Mutations in a minibinder against ribosomal protein bL17

A phenylalanine on one helix of bL17, a protein of the bacterial large ribosomal subunit, marks the middle of this site, a nonpolar strip bordered by charged side chains. The starting design was a helical minibinder of 90 residues. All structures and effects on binding described here were predicted computationally, not measured.

Target sequence: MRHRKKTKSLGRKKGQRKQLLRNLAESLIIEESIKTTQAKAKELQKFIEPLITQSKEGDKNAERYLFSELGDKSEAVEKLIDDLGHRFEERPGGYTRIIKLTARDSDGAERALIEFVE

Starting binder sequence: DFLDHLAFIVEQAREHGQYEMFFNMFFYKVRLFLADDDDEEDWDAELENPDPDIEALARRYFDRFLEAIRRGEDPDEISERFLEELRRYQ

In silico complex, binder last:
């Protein structure tokens, strides 16, 4: 039995993972290079790359979509539209790369660096 | 909201032709919709081992929504079937 019927207000827990991913995306957009776990870096890559493709459009629907995905991260949305979308105008995808980092001892956590190409 | 987000994603796939990129976002939204936070705290493990039945379902409906948009068909029936099938996992 893999599921529980959790149809009530558990959006807070769903919201936590959603918010964590939004926070990672904001950090990546602003800092252009961040460290996280390998699993989260791969998920962040899948999350951010459609947003970069969308940021190239430059219409109101694209902007609305970016705010919908990133919430109140207005600086990150503005950088997507004003900088990253233009920076990657000629590239159809593959805007980020993931570099595995050495896992250090006690936690054993596999770490990765995710950053924009170019 | 969920279905509206999916419809937008599928339309972007149609416009840009980057189907795997937008499928990844589609599948993310499906997993977020189905998340059961009570039973599991380790998100990394879930990210590394997504349920293949849910992935296959998401891909089948991503393709069905794409086809509907290309034919100019109303996606409401497809949406209802999708939600019904997703209930198996809630």

Binder helix 2 lay across that phenylalanine, target F47, and nearby P50. Helix 1 met target T53, Q54, E57 and Y65, while helix 3 covered target R17, L20, L21 and the region around K40. Each trial was made from, and compared with, the best design so far, called the reference.

1. L47I changed a leucine in binder helix 3 that rested against target A39, K40 and E43. The variant was predicted to be far less able to bind, and no reliable pose emerged. Isoleucine is equally large and nonpolar, so its branching next to the backbone probably fitted the site or the helix poorly.

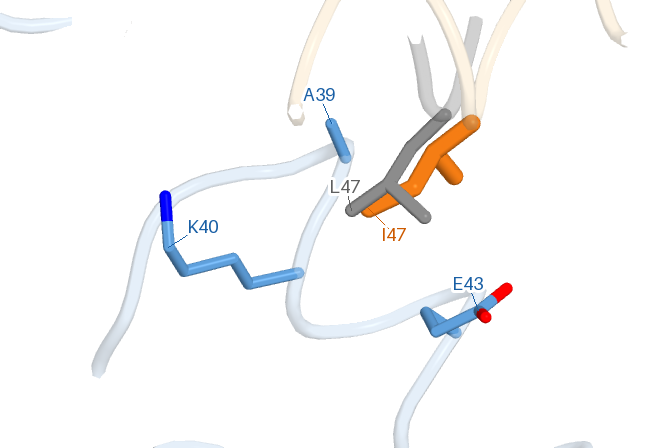
Binder mutation L47I, with the old side chain in gray, the new one in orange and target A39, K40 and E43 in blue. In every panel, a dashed line is a polar contact in that particular model; only those that persist from model to model count as bonds in the text.

2. F33W enlarged an aromatic residue in binder helix 2 that only grazed target K14. Relative to the reference, it seemed to leave predicted complex formation about the same, and it was not kept. Tryptophan made the same marginal contact, suggesting that the larger ring had little to engage.

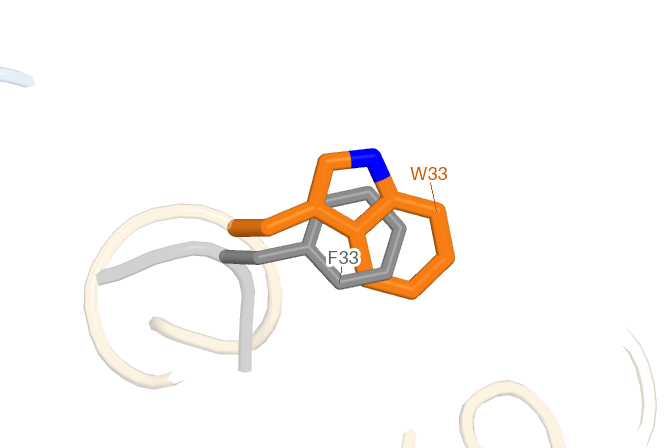
Binder mutation F33W, with no target residue close enough to be drawn.

3. A35V added bulk to a binder loop residue that lay just within reach of target K14. The modelled interaction suffered greatly. The binder could not be placed with confidence, perhaps because the loop accommodated a branched side chain poorly.

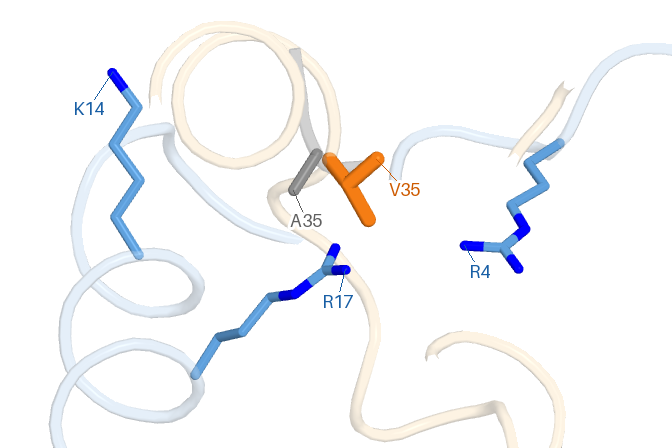
Binder mutation A35V with target R4, K14 and R17.

4. D36P/D44E changed two binder aspartates. D36, in a loop, brushed target R2 and R4, while D44, in helix 3, hydrogen-bonded to target T37, touched A39 and formed a salt bridge with K40. Predicted binding improved greatly, and this variant became the reference. P36 made a backbone-to-backbone hydrogen bond with target R17, and E44 kept the bonds to target T37 and K40 while also packing against that lysine. Binder M25 reached target L51 and binder L32 reached target R17, although binder R31 also neared that like-charged arginine. Proline may have steadied the loop and glutamate may have offered better reach, but their contributions could not be separated.

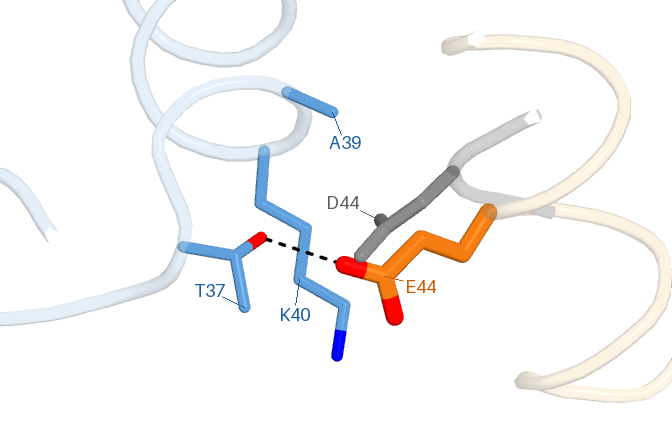
Binder mutation D44E with target T37, A39 and K40.

5. M21S/M25W replaced two methionines in binder helix 2, the first lying on target E49 and P50, the second on F47, P50 and L51. The variant was expected to be less able to bind. Serine hardly reached its old partners, and tryptophan traded target F47 for Q54 and E69. Binder D38 and D42 also lost their salt bridges to target R12. Poorer coverage of the nonpolar strip was a plausible cause, through either mutation.

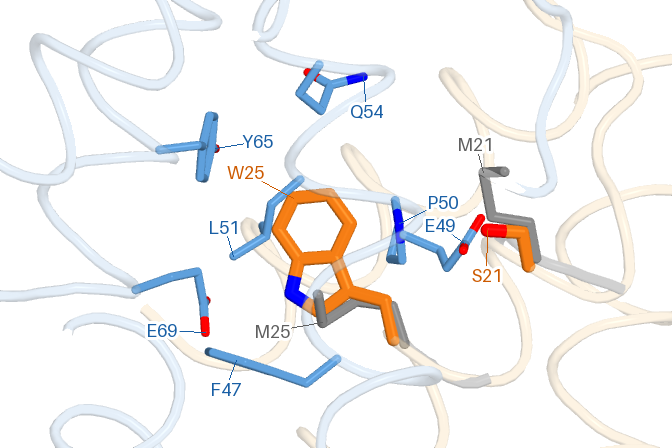
Binder mutations M21S/M25W with target F47, E49, P50, L51, Q54, Y65 and E69.

6. A35V was tried again, now beside P36, where the binder's alanine lightly touched target R17. Relative to the reference, it was predicted to strongly disfavor complex formation. Valine packed against that arginine, but binder M25 lost target L51 and binder D38 lost target R12. As before, the bulkier residue may have disturbed the loop and the seating of the binder.

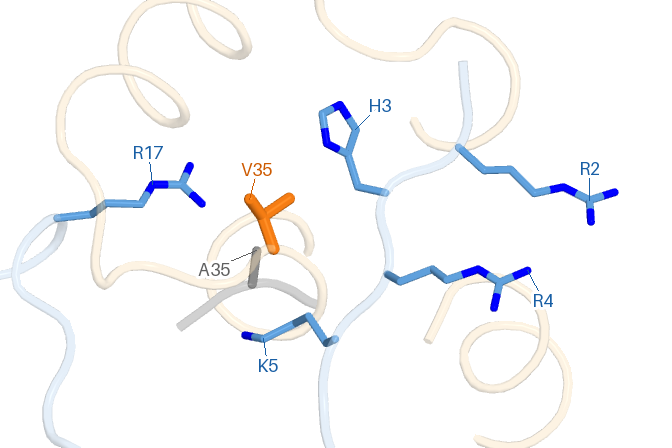
Binder mutation A35V with target R2, H3, R4, K5 and R17.

7. L47Q put a polar amide where the binder's leucine met target A39, K40 and E43. The computed interaction suffered severely, leaving no dependable pose. Together with L47I, this suggested that the target's alanine and the aliphatic stems of its charged neighbors required both leucine's shape and its nonpolar character.

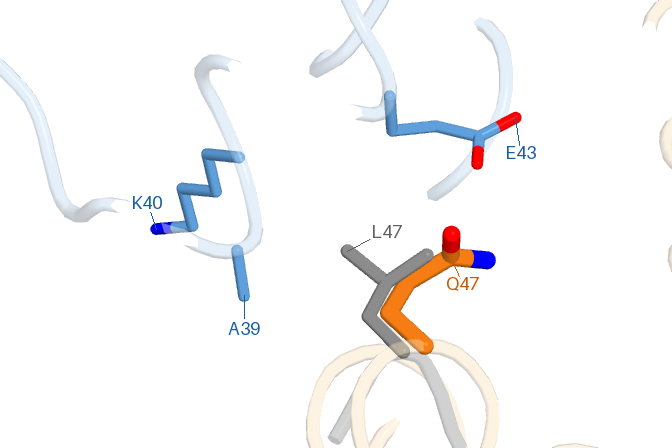
Binder mutation L47Q with target A39, K40 and E43.

8. M25G/Y28L shrank two residues of binder helix 2: the methionine on target F47, P50 and L51, and the tyrosine on target L21 and F47. Predicted binding worsened sharply. The pose shifted, with leucine keeping the tyrosine's partners and adding target E43 and K46, while glycine made almost no contact. Binder H5 gained hydrogen bonds to target S68 and E69, but binder Q12 lost its bond to target Q54. Glycine could have both left a gap and loosened the helix, although its effect was not isolated.

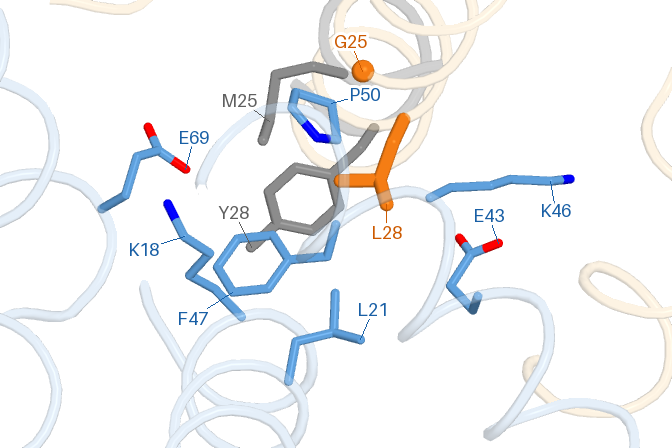
Binder mutations M25G/Y28L with target K18, L21, E43, K46, F47, P50 and E69.

9. H16T/A35V altered a histidine in binder helix 1, which lay on target T53 and hydrogen-bonded to E57, along with the loop alanine near target R17. The variant was predicted to be much less able to bind. Threonine lost the hydrogen bond and scarcely reached target T53, while valine again pressed on R17. A35V alone had been enough for a large loss, so the cost of H16T remained unclear.

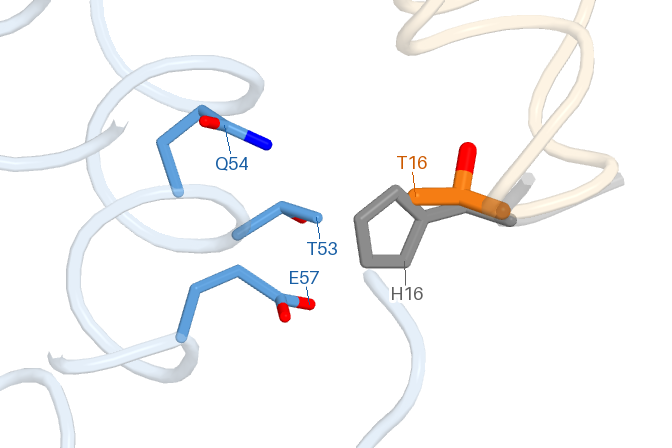
Binder mutation H16T with target T53, Q54 and E57.

10. M21Q/E40D changed the binder methionine on target E49 and P50, and a helix 3 glutamate that lay against target L20 and formed a salt bridge with K40. Relative to the reference, the pair seemed to strongly disfavor the modelled complex. Glutamine kept the packing and added hydrogen bonds to target T53 and the P92 backbone, though binder Q18 lost its own bond to that backbone. Aspartate lost both of the glutamate's partners, so its shorter reach may have outweighed the new bonds.

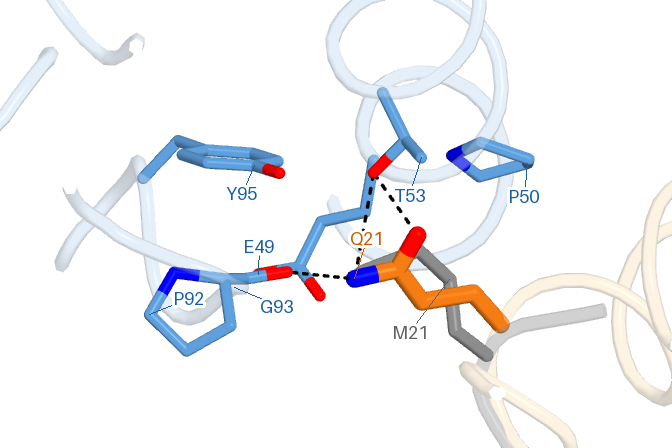
Binder mutation M21Q with target E49, P50, T53, P92, G93 and Y95.

11. F22V removed a ring in binder helix 2 that sat on target P50 and T53. The predicted interaction suffered heavily, and the binder's placement became uncertain. Aromatic rings pack well against proline, and valine was probably too short to cover that surface.

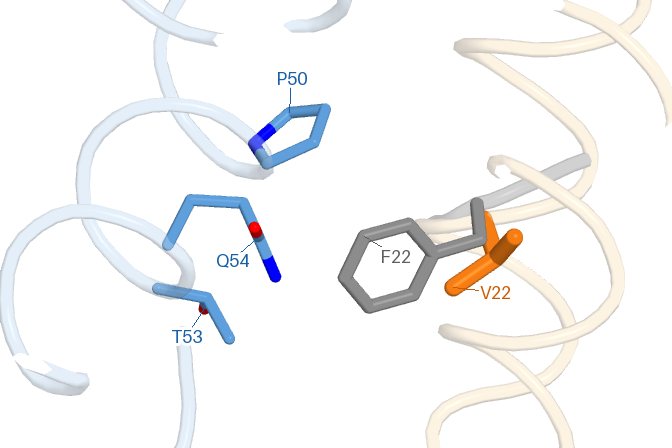
Binder mutation F22V, laid onto the reference pose, with target P50, T53 and Q54.

12. R31Q/E40W removed two binder charges. R31, in helix 2, paired with target E43 while lying near target R17, and E40 paired with target K40 and touched L20. Computed binding worsened greatly, with no trustworthy pose. Losing the salt bridges likely cost more than any relief of repulsion gained, though tryptophan's bulk could also have mattered.

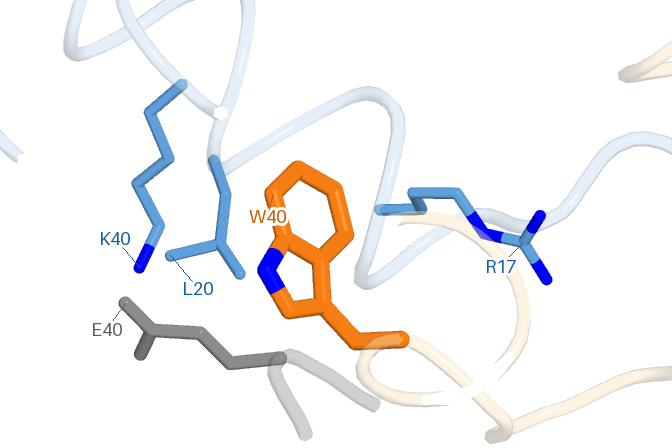
Binder mutation E40W with target R17, L20 and K40.

13. W43Y replaced the tryptophan of binder helix 3 that nestled among target R17, L20, L21, L24 and K40. The variant was expected to be far less able to bind. No convincing complex emerged, presumably because tyrosine's smaller ring and polar tip could not stand in for the indole on this leucine-rich surface.

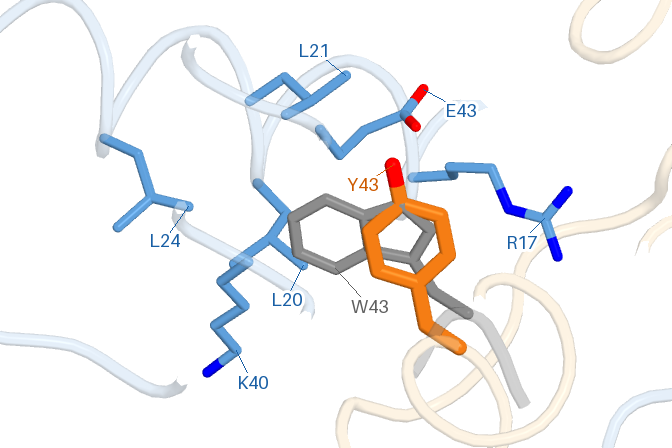
Binder mutation W43Y with target R17, L20, L21, L24, K40 and E43.

14. Y89E made an acid of a tyrosine in binder helix 5 that only skimmed target R2 and H3. Relative to the reference, it was predicted to disfavor complex formation. Glutamate found no consistent partner, and binder D38 and D42 lost their salt bridges to target R12. The local contacts did not explain the result.

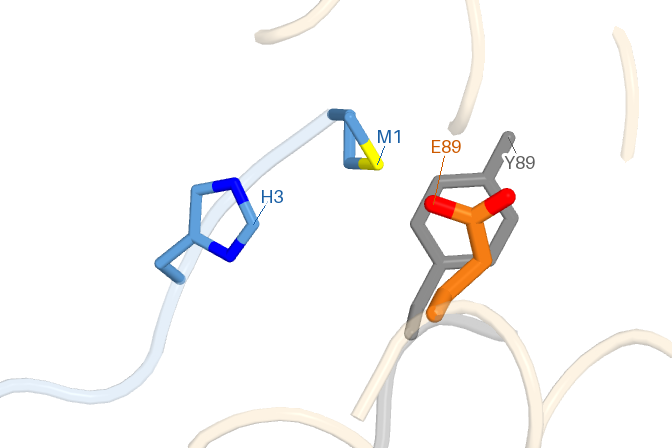
Binder mutation Y89E with target M1 and H3.

15. H16Q/D38W changed the binder histidine at target T53 and E57, and a loop aspartate that formed salt bridges with target R12 and R17. The modelled interaction suffered greatly, and no pose was reliable enough to inspect. Placing a bulky neutral ring where an acid had met the arginines was a plausible cause, but H16Q may have contributed.

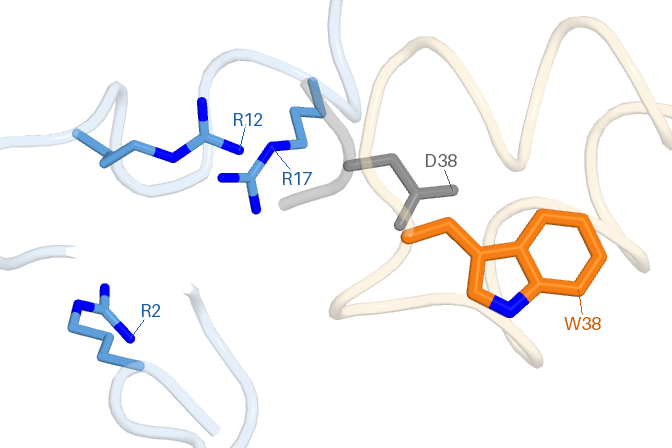
Binder mutation D38W with target R2, R12 and R17.

16. Y28I replaced the tyrosine in binder helix 2 that rested on target L21 and F47. Predicted binding improved, and the variant became the reference, with D36P/D44E retained. Isoleucine kept target F47 and exchanged L21 for E43 and K46, while binder A35 settled against target R17. A compact aliphatic group may have fitted better between the phenylalanine and the neighboring side-chain stems. Leucine had made similar contacts in trial 8, which pointed to M25G as the likelier liability there. The salt bridges to target R12 disappeared here too, so they were apparently dispensable.

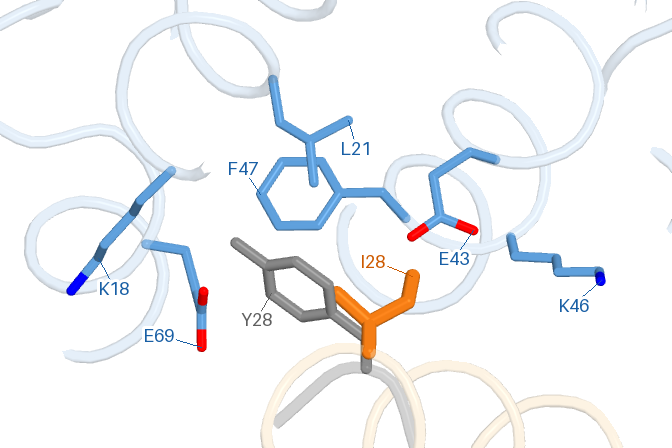
Binder mutation Y28I with target K18, L21, E43, K46, F47 and E69.

17. Q18R/N24H changed a binder loop glutamine that hydrogen-bonded to the backbone of target P92, and a helix 2 asparagine lying on target K46. The variant was predicted to be less able to bind. Both contacts survived, and arginine added hydrogen bonds to target T53 and Y95. However, its charge approached target K56, and binder F22 lost contact with target T53. Repulsion and disturbed packing may have outweighed the added bonds, though N24H was not tested alone.

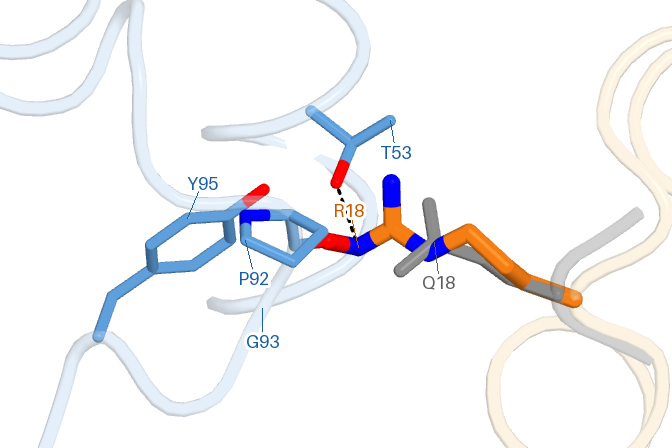
Binder mutation Q18R with target T53, P92, G93 and Y95.

18. M21Q/K29H altered the binder methionine on target E49 and P50, and a helix 2 lysine that paired with target E69 but lay near like-charged K18. Computed binding held about level, and the reference stayed. Glutamine again bonded to target T53 and the P92 backbone, and histidine hydrogen-bonded to target E69. Binder H16 and Q18 lost their hydrogen bonds, so gains and losses may have cancelled. This hinted that E40D had been the costlier mutation in trial 10, although the backgrounds differed.

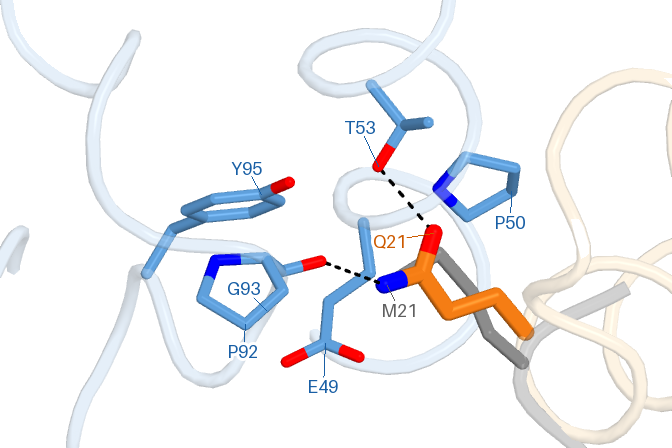
Binder mutation M21Q with target E49, P50, T53, P92, G93 and Y95.

The best design overall carried Y28I/D36P/D44E. It was predicted to bind far better than the starting design, with a confidently modelled interface.

Final binder sequence: DFLDHLAFIVEQAREHGQYEMFFNMFFIKVRLFLAPDDDEEDWEAELENPDPDIEALARRYFDRFLEAIRRGEDPDEISERFLEELRRYQ

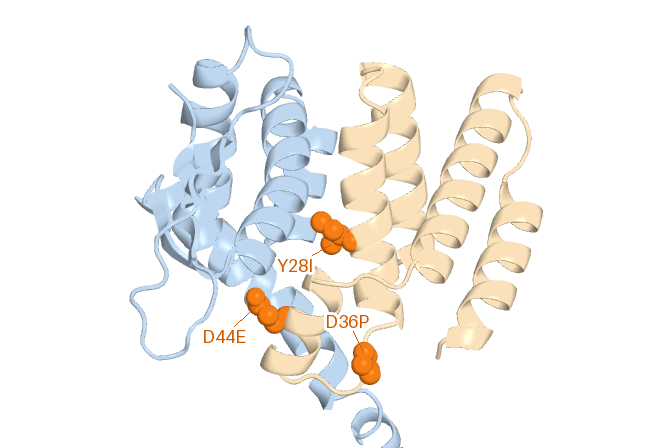
The whole final complex, with the target in pale blue, the binder in pale orange and the side chains that differ from the start as orange spheres.

Against this target, the predictions favored closely fitted nonpolar side chains on binder helices 2 and 3. Single mutations gave the clearest evidence: tryptophan at binder position 43 for the target's leucine patch, leucine at 47 against target A39, K40 and E43, phenylalanine at 22 over target P50, and isoleucine rather than tyrosine at 28 beside target F47. Paired mutations also supported keeping methionine at binder position 25.

Around that core, the favored designs matched the target's charges, with binder E40 and E44 at target K40, binder D38 at target R17 and binder R31 at target E43, although none was tested alone. The binder loop fared best with a small alanine at 35 and with proline at 36, which arrived together with E44. The predictions argued against valine at 35, glutamate at 89, shrinking binder F22 or W43, and reshaping binder L47 or making it polar. They also gave no reward to variants that added hydrogen bonds near target T53 while giving up existing contacts.